Antibody Fv Designs Against SirA: Substitutions at the Interface, with Worked Solutions

The target is SirA, the sporulation inhibitor of replication protein from Bacilli.

Target sequence: MRIYSIFHIKKQYQSFVFGRERQLLEMVTTKEPALESSVSKQLSYLCEPIEGRMVQGVLYEHLKKSFPTIQWVNEYMKFEHQFKGGLKIKVCTYHLEAICEGSRMLDLDLFHSLSQMNDSFIAFNAEDSECGWLKPIKHASY

Starting design, heavy chain (HC) and light chain (LC), each numbered sequentially: VH: QVQLQESGPGLVAPSQSLSITCTVSGFSLTSNIVNWVRQPPGKGLEWLGMINVYGSTNYNSALKSRLSISKDNSKSQVFLKMNSLHTDDTARYYCARLYLFTMDYWGQGTTVTVSS VL: DIVLTQSPASLSASVGETVTITCRASGNDYPFAAWYQQKQGKSPQLLVYYEDVLADGVPSRFSGSGSGTQYSLKINSLQPDDFGSYYCQHDSPTVTFGGGTKLEIK

Computed backbone of the complex, before any changes:
């Protein structure tokens, strides 16, 4: 089971976050309760709020072609495929929580769908200490 | 444990180039960012630039045309080069680690005097 | 580039007093505001990060705060060891320092 936190970095901060992804991972995965409000304030500066209806609509339209079963269970959009497995998406104020149970094709389908919406999504997997942009970041050439 | 140490030329003539080496220990340059900061005598701190984990650099826009930052990950060394020196470039030069978006460890600095 | 206007440039105070140093940014959003202390002849040391979080080993009489583009460092009950220079810092594609505040014993 893979759990991602996916953030929409403001365009003006793409270059700022580039090369600092692991620091951002460390910040967003902190377990210190005393830091929670400070971290939330920093995320509100750095990230766009998730437009829940728009994101959910895009995910539905893109993923319905690949997933026969789509359900809404409490806070989650749930996508199921006989061979790929299950994908659950919860929308929070500044991030998406995505739970992938099964094939890595789930992760690719999700990331591809989101990357078509915007070029500034970054995904964090705290358990495996992994992070990555959903699209390659355009940096100053040379 | 975490340590940064600057090594520079001390005295340099105007119009020449400055080269300073920052040697780090207790952390890896493949996972940490290093900044260069200078302080002219009796004045404030001035950020010069940084090199990130990918080797990409950002510079102070006022100095960008004269600055070059590079590193050797295997030797745990970061390099600052500044061309076309002026006497106004006389300062103490620091390297510092960027952690949690701030500079948590600083070297002791090395003084560079630009004088004929 | 963002300009940080730090005030006051110098400040005289007695042991036991409370002082406040302010920093104003020229931009809109300002993530990761920080404060540094520099004692005479020494390297700068981190005091506050994330706008209001104390670095390890920093006494609780120090506090950081911020609202919009304005940030403050407050020092309650000044001690002899607190005298020196203070700098605010912001980090957004490039790093910018405030002009500094020299805190002197009265």
């Amino acid at each position: 089971m893979r759990i991602y936190s996916i953030f929409h970095i403001k365009k003006q901060y793409q270059s700022f976050v580039f090369g600092r992804e692991r620091q951002l991972l460390e910040m967003v995965t902190t377990k210190e309760p005393a830091l929670e409000s400070s971290v939330s304030k920093q995320l509100s500066y750095l990230c766009e709020p998730i437009e829940g209806r728009m994101v959910q609509g895009v995910l539905y339209e893109h993923l319905k072609k690949s997933f026969p079963t789509i359900q809404w269970v409490n806070e989650y959009m749930k996508f199921e495929h006989q061979f790929k497995g299950g994908l659950k998406i919860k929308v929070c104020t500044y991030h998406l929580e995505a739970i992938c149970e099964g094939s890595r094709m789930l992760d690719l389908d999700l990331f591809h769908s989101l990357s078509q919406m915007n070029d500034s999504f970054i995904a964090f997997n705290a358990e495996d200490s992994e992070c990555g942009w959903l699209k390659p970041i355009k940096h100053a050439s040379y | 444990q975490v340590q940064l140490q600057e090594s520079g030329p001390g005295l340099v003539a105007p119009s020449q180039s400055l080269s300073i080496t920052c040697t780090v220990s207790g952390f890896s340059l493949t996972s940490n960012i290093v900044n260069w900061v200078r302080q002219p005598p009796g004045k404030g701190l001035e950020w010069l630039g940084m090199i990130n984990v990918y080797g990409s650099t950002n510079y102070n826009s006022a100095l960008k045309s004269r600055l070059s930052i590079s590193k050797d990950n295997s030797k745990s060394q970061v390099f600052l080069k500044m061309n076309s020196l002026h006497t106004d470039d006389t300062a103490r030069y620091y390297c510092a680690r960027l952690y949690l978006f701030t500079m948590d460890y600083w070297g002791q600095g090395t003084t560079v005097t630009v004088s004929s | 580039d963002i300009v940080l206007t730090q005030s006051p440039a110098s400040l005289s105070a007695s042991v036991g007093e409370t002082v406040t140093i302010t920093c104003r940014a020229s931009g809109n959003d300002y993530p990761f505001a920080a404060w540094y202390q520099q004692k005479q002849g020494k390297s700068p040391q981190l005091l506050v990060y994330y706008e209001d979080v104390l670095a390890d080993g920093v006494p609780s009489r120090f506090s950081g705060s911020g609202s919009g583009t304005q940030y403050s460092l407050k020092i309650n009950s000044l001690q002899p060891d607190d005298f020196g220079s203070y700098y605010c810092q912001h980090d957004s594609p490039t790093v910018t320092f405030g002009g500094g505040t020299k805190l002197e014993i009265k």

All structures and all binding effects described here are computed inferences; none has been measured.

1. Problem: I'd be much obliged if you could tell me whether HC Y99L + LC P31F + LC F32L improves the affinity of the starting design, our first reference, for SirA.
Solution: No, predicted affinity drops by a wide margin, and the reference stays as it was. In CDR-H3, HC Tyr99 hydrogen-bonds to the target's Glu26 and packs against it; Leu99 only grazes Glu26 and Gln23. In CDR-L1, LC Pro31 packs on target Tyr13 and Tyr45, while Phe31 keeps only Tyr45. Beside it, LC Phe32 packs on target Phe16, Met27, Gln42 and Leu46, with a backbone hydrogen bond to Gln42; Leu32 keeps packing on Gln42 and adds Lys41, but loses the rest. One likely factor is that leucine lacks the hydroxyl tyrosine offers Glu26, though the three substitutions cannot be separated.

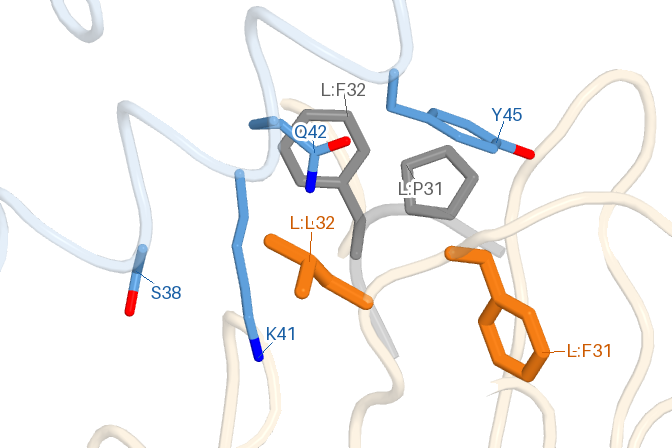
LC F32L + P31F, with the old side chains in gray, laid onto the new pose, the new ones in orange, and target residues Ser38, Lys41, Gln42 and Tyr45 in blue. The close-ups each come from a single predicted structure, whose polar contacts are dashed; some don't hold up in repeat predictions, and the text doesn't count them.

2. Problem: I'm sorry to bother you, but could you say whether HC N52S + LC P31S is a favourable change for binding SirA?
Solution: No, it is predicted to be unfavourable, and the reference is kept. HC Asn52, in CDR-H2, uses its side chain to hydrogen-bond to the backbone of target Phe18 and also packs on Gly19; Ser52 makes only slight contact with Gly19. LC Pro31, in CDR-L1, packs on target Tyr13 and Tyr45, and Ser31 holds on to Tyr45 alone. Serine is smaller than either residue it replaces, so shorter reach may be to blame, but the two changes are not told apart.

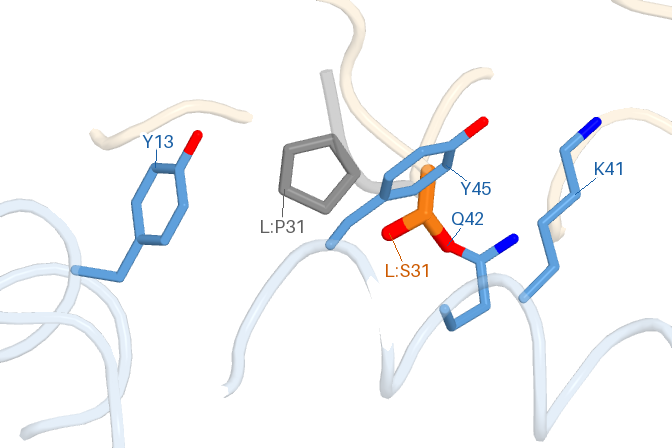
LC P31S in close-up, with target residues Tyr13, Lys41, Gln42 and Tyr45.

3. Problem: How's binding affected by HC F101N?
Solution: It isn't, really, according to the prediction; the reference is not replaced. HC Phe101, in CDR-H3, packs on target Phe16, Arg20, Gln23 and Leu24, and its backbone hydrogen-bonds to Gln23. Asn101 packs on Phe16 only. Next door, HC Leu100 newly packs on target Gln23 and Met27. Swapping a large aromatic for a small polar residue gives up so much contact that a penalty would seem natural, and the contacts do not explain why none appears.

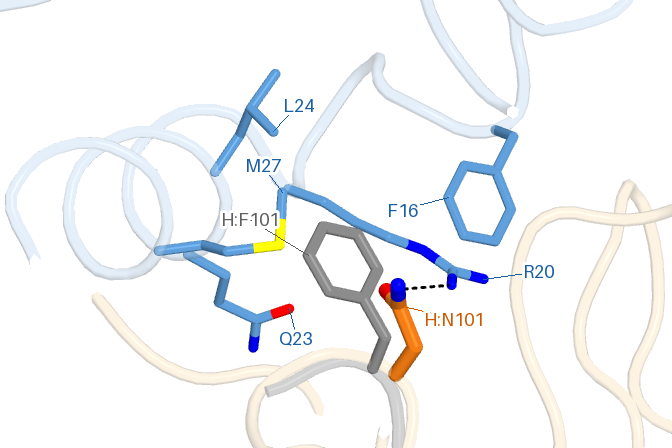
HC F101N in close-up, with target residues Phe16, Arg20, Gln23, Leu24 and Met27.

4. Problem: Would HC Y54W + HC F101I + LC D52M improve the affinity of the reference for SirA?
Solution: No, predicted affinity falls steeply, and the reference is unchanged. In the reference, HC Tyr54 (CDR-H2) packs on target Phe18, Gly19 and Glu21 and hydrogen-bonds to Glu21. HC Phe101 makes the CDR-H3 contacts described above, and LC Asp52 (CDR-L2) hydrogen-bonds to target Ser38. With all three substitutions, the model yields no pose reliable enough to read new contacts from. Methionine lacks the charged group with which aspartate can meet Ser38, which may contribute, but the blame cannot be divided.

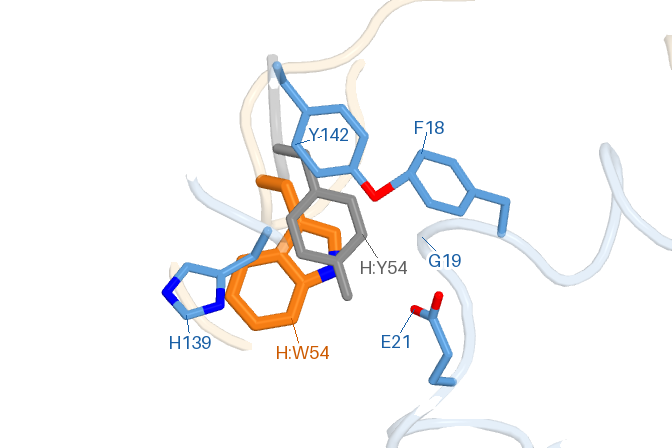
HC Y54W in close-up, with target residues Phe18, Gly19, Glu21, His139 and Tyr142.

5. Problem: Could you say whether LC D29W is a favourable change for binding SirA?
Solution: It is predicted to be neutral, neither favourable nor harmful, so the reference stays. LC Asp29, in CDR-L1, forms a salt bridge with the target's Lys10. Trp29 cannot, being uncharged, and makes only glancing contact with target Tyr13. Since the salt bridge disappears at no predicted cost, it probably contributes little to this interface.

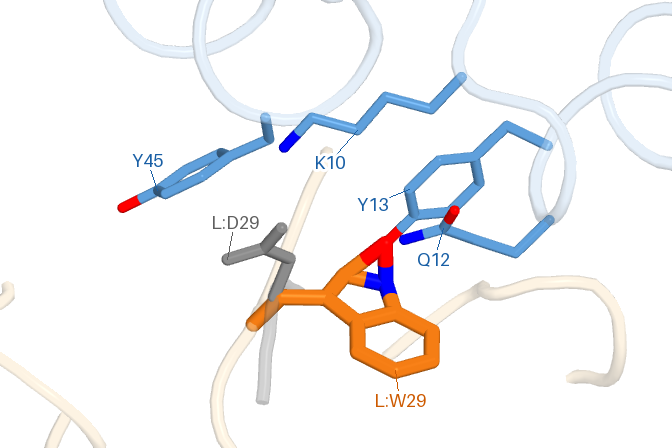
LC D29W in close-up, with target residues Lys10, Gln12, Tyr13 and Tyr45.

6. Problem: How's binding affected by HC Y99F + HC L100G + LC D29T?
Solution: Negatively, by prediction, and the reference is retained. HC Phe99 touches target Glu26 only lightly, where Tyr99 packs and hydrogen-bonds. HC Gly100 has no lasting contact, so the backbone hydrogen bond from Leu100 to target Gln23 is gone. LC Thr29 trades the Lys10 salt bridge for a faint touch on Tyr13. The rest of CDR-H3 loosens too: HC Leu98 loses its packing on Arg20 and its backbone bond to Gln23, and HC Phe101 loses its own backbone bond to Gln23. LC Tyr30 does gain packing on Phe16. Phenylalanine's missing hydroxyl probably accounts for the lost bond to Glu26, but how much each substitution costs is unknown.

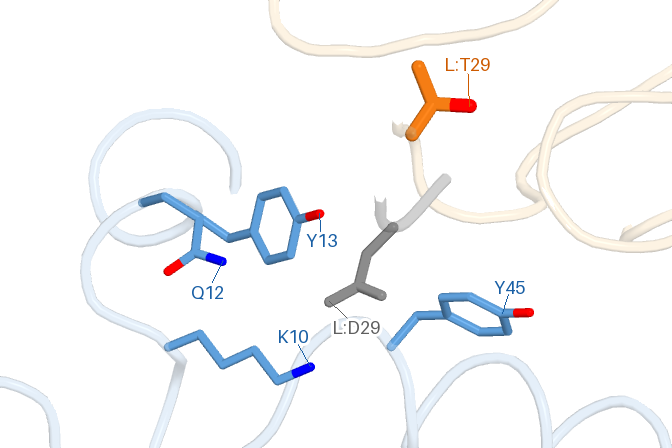
LC D29T in close-up, with target residues Lys10, Gln12, Tyr13 and Tyr45.

7. Problem: Does HC F101Q improve the affinity of the reference for SirA?
Solution: No, predicted affinity is steady, and the reference carries on unaltered. Phe101's broad CDR-H3 packing on target Phe16, Arg20, Gln23 and Leu24 gives way to weak touches from Gln101 on Phe16, Arg20, Gln23 and Gln42. The backbone bond from residue 101 to Gln23 goes, as does the one from HC Leu100. As with F101N, a polar side chain replaces the aromatic ring without a predicted penalty, and the contacts do not say why.

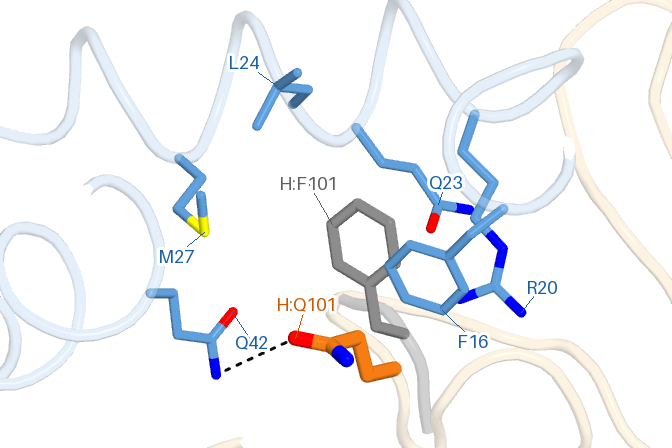
HC F101Q in close-up, with target residues Phe16, Arg20, Gln23, Leu24, Met27 and Gln42.

8. Problem: Is HC I33W + HC N52L + LC Y50L a favourable change for binding SirA?
Solution: No, it is predicted to be strongly unfavourable, and the reference survives. HC Ile33 (CDR-H1) packs on target Arg20, and HC Asn52 (CDR-H2) bonds to the Phe18 backbone and packs on Gly19. LC Tyr50 (CDR-L2) packs on target Met27, Val39 and Gln42, with a backbone hydrogen bond to Gln42. The substituted design has no trustworthy modelled pose, so its contacts cannot be compared. Leucine has no polar group to replace asparagine's hydrogen bond, one possible factor among three changes made together.

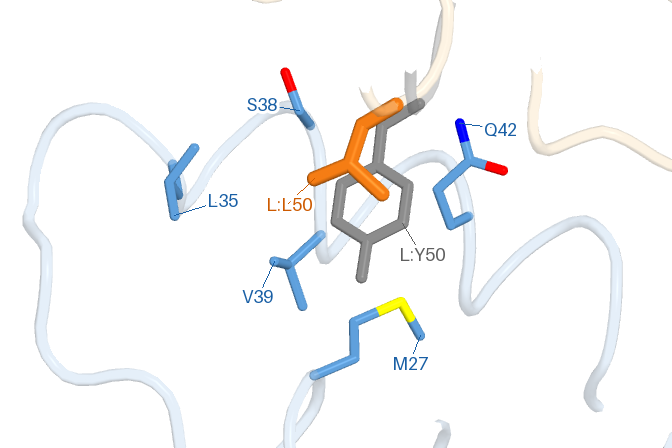
LC Y50L in close-up, with target residues Met27, Leu35, Ser38, Val39 and Gln42.

9. Problem: How's binding affected by HC N58W?
Solution: Positively, by prediction, and the design with Trp58 becomes the new reference. HC Asn58, in CDR-H2, has no lasting contact with the target. Trp58 reaches target Ser15 and Phe18, though only lightly. A large aromatic side chain plausibly suits a spot beside Phe18 better than a short polar one. The contacts are modest support for the gain, but as the only substitution here, N58W earns the credit for it.

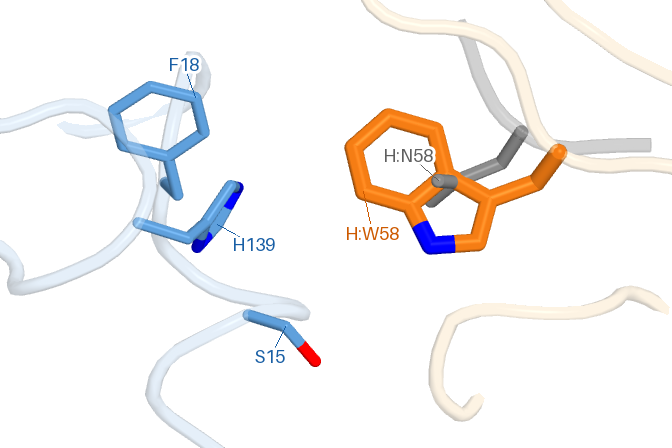
HC N58W in close-up, with target residues Ser15, Phe18 and His139.

10. Problem: I'd be grateful to know whether HC Y54K improves the affinity of the new reference for SirA.
Solution: No, predicted affinity drops, and the reference with Trp58 remains. HC Tyr54, in CDR-H2, packs on target Phe18, Gly19 and Glu21 and hydrogen-bonds to Glu21. Lys54 still packs on Phe18 and Gly19, and it forms a salt bridge with Glu21. On contacts alone this looks like a fair exchange, so they do not account for the loss; the missing aromatic ring may matter.

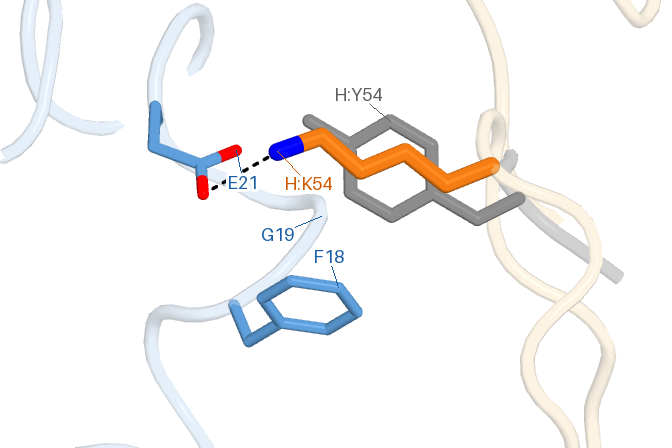
HC Y54K in close-up, with target residues Phe18, Gly19 and Glu21.

11. Problem: Could you say whether HC V53D + HC L100R is a favourable change for binding SirA?
Solution: Yes, it is predicted to be favourable, and both substitutions join Trp58 in the new reference. In CDR-H2, HC Val53 packs on target Gly19, whereas Asp53 forms a salt bridge with Arg22. In CDR-H3, HC Arg100 keeps Leu100's backbone hydrogen bond to Gln23, packs on Glu26, and forms salt bridges with Glu26 and Glu32. Around them, HC Trp58 now packs properly on Phe18 and Gly19, and HC Asn52 moves its hydrogen bond from the backbone of Phe18 to that of Gly19. HC Ile33 loses Arg20, and HC Tyr54 loses Phe18. Pairing each new charge with its opposite on the target is the likely benefit, though the two substitutions' shares are unknown.

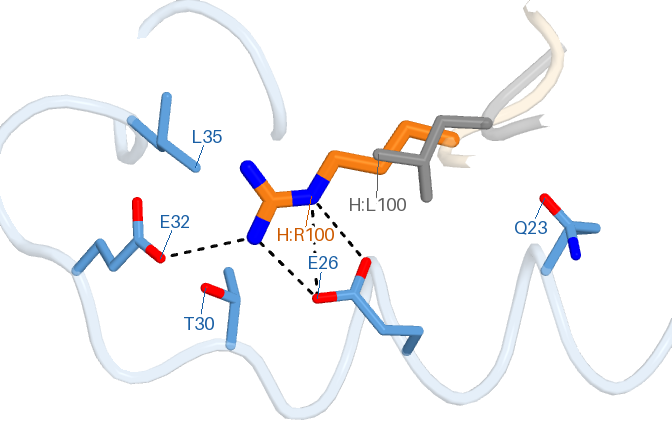
HC L100R in close-up, with target residues Gln23, Glu26, Thr30, Glu32 and Leu35.

12. Problem: How's binding affected by LC V53F + LC S92P?
Solution: It isn't, really, by prediction, and the reference stands. LC Val53, in CDR-L2, packs on target Leu35, and Phe53 adds Ala34. LC Ser92, in CDR-L3, barely meets target Tyr13 and Phe16, while Pro92 packs on both. LC Tyr50 also gains Leu35, and LC Glu51 gains Tyr45. Against this, LC Asp91 loses its salt bridge with Arg20, and LC Pro93 loses its backbone hydrogen bond to the same residue. The added nonpolar contact may simply be offset by the lost polar contact.

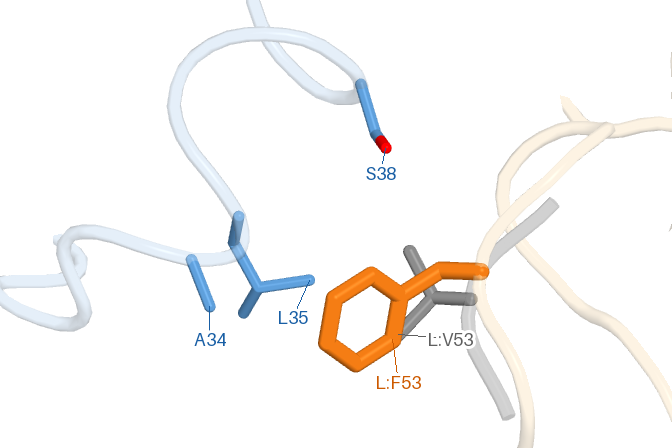
LC V53F in close-up, with target residues Ala34, Leu35 and Ser38.

13. Problem: Does LC P31L improve the affinity of the reference for SirA?
Solution: No, predicted affinity is steady, and the reference keeps Pro31. In CDR-L1, Pro31 packs on target Tyr13 and Tyr45; Leu31 packs on both and adds Phe16 and Leu46. LC Pro93 also gains packing on Phe16. Meanwhile LC Phe32 loses Leu46, and LC Tyr50 loses both its packing on Gln42 and its backbone hydrogen bond there. Leucine's larger nonpolar side chain suits these neighbours, but the losses nearby may cancel the gain.

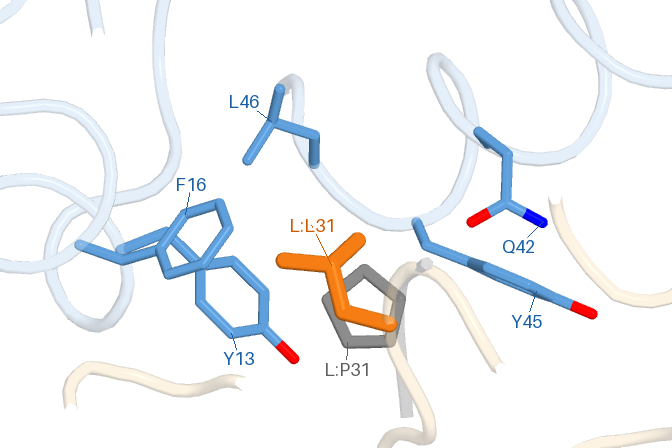
LC P31L in close-up, with target residues Tyr13, Phe16, Gln42, Tyr45 and Leu46.

14. Problem: Is LC Y30P + LC P31L + LC D91G a favourable change for binding SirA?
Solution: Yes, it is predicted to be favourable, and all three substitutions enter the reference. In CDR-L1, LC Tyr30 has only faint contact with target Tyr13 and Tyr45, while Pro30 packs on Tyr45. Leu31 again packs on Tyr13, Phe16, Tyr45 and Leu46. In CDR-L3, LC Asp91 packs on Phe16 and forms a salt bridge with Arg20; Gly91 merely brushes Phe16. HC Ile33 and HC Leu98 now pack on Arg20, and LC Asp29 hydrogen-bonds to Tyr13, while LC Phe32 loses Leu46. More nonpolar contact around Tyr45 may help. P31L alone is neutral, so the gain depends on Y30P, D91G or the combination, which remain unseparated.

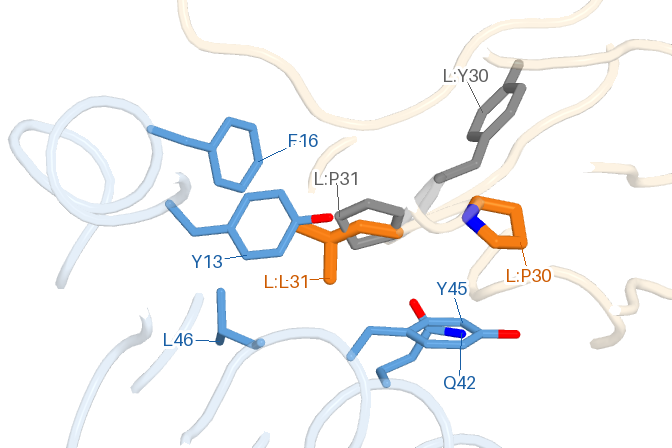
LC P31L + Y30P in close-up, with target residues Tyr13, Phe16, Gln42, Tyr45 and Leu46.

This last reference is the best design overall, and it is predicted to bind far better than the starting one. It carries HC V53D + N58W + L100R and LC Y30P + P31L + D91G.

Final design: VH: QVQLQESGPGLVAPSQSLSITCTVSGFSLTSNIVNWVRQPPGKGLEWLGMINDYGSTWYNSALKSRLSISKDNSKSQVFLKMNSLHTDDTARYYCARLYRFTMDYWGQGTTVTVSS VL: DIVLTQSPASLSASVGETVTITCRASGNDPLFAAWYQQKQGKSPQLLVYYEDVLADGVPSRFSGSGSGTQYSLKINSLQPDDFGSYYCQHGSPTVTFGGGTKLEIK

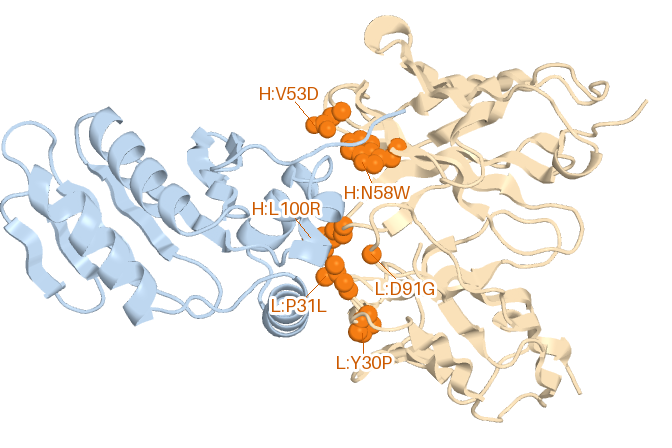
The whole final complex, with the target in pale blue, the binder in pale orange, and the side chains that differ from the start as orange spheres.

What SirA wants from a binder, as far as the predictions go

On the heavy chain, the predictions favour a large aromatic at position 58, where tryptophan meets Phe18 and Gly19; this is the clearest lesson, because N58W is tested alone. They also favour charges that answer the target's own: an acid at 53 for Arg22 and a base at 100 for Glu26 and Glu32, though these two are tested only together. An opposite charge is no guarantee, since Y54K gains a salt bridge and still fares worse. Position 52 seems to want asparagine's hydrogen bond, and 99 tyrosine's hydroxyl, but both are altered only in company. Position 101 is tolerant: asparagine and glutamine each leave predicted binding steady.

On the light chain, nonpolar side chains at 30 and 31 suit the patch formed by Tyr13, Phe16, Tyr45 and Leu46. Leucine at 31 is neutral alone and appears in a gain only with its partners. Phe32 and Tyr50 fill the neighbouring surface around Met27 and Gln42, and replacing either with leucine occurs only within much worse combinations. The salt bridges from Asp29 to Lys10 and from Asp91 to Arg20 look dispensable.

What to avoid, with that same doubt, is trimming Asn52 or Tyr99, or changing several contact residues at once: the steepest predicted losses all come from triple substitutions.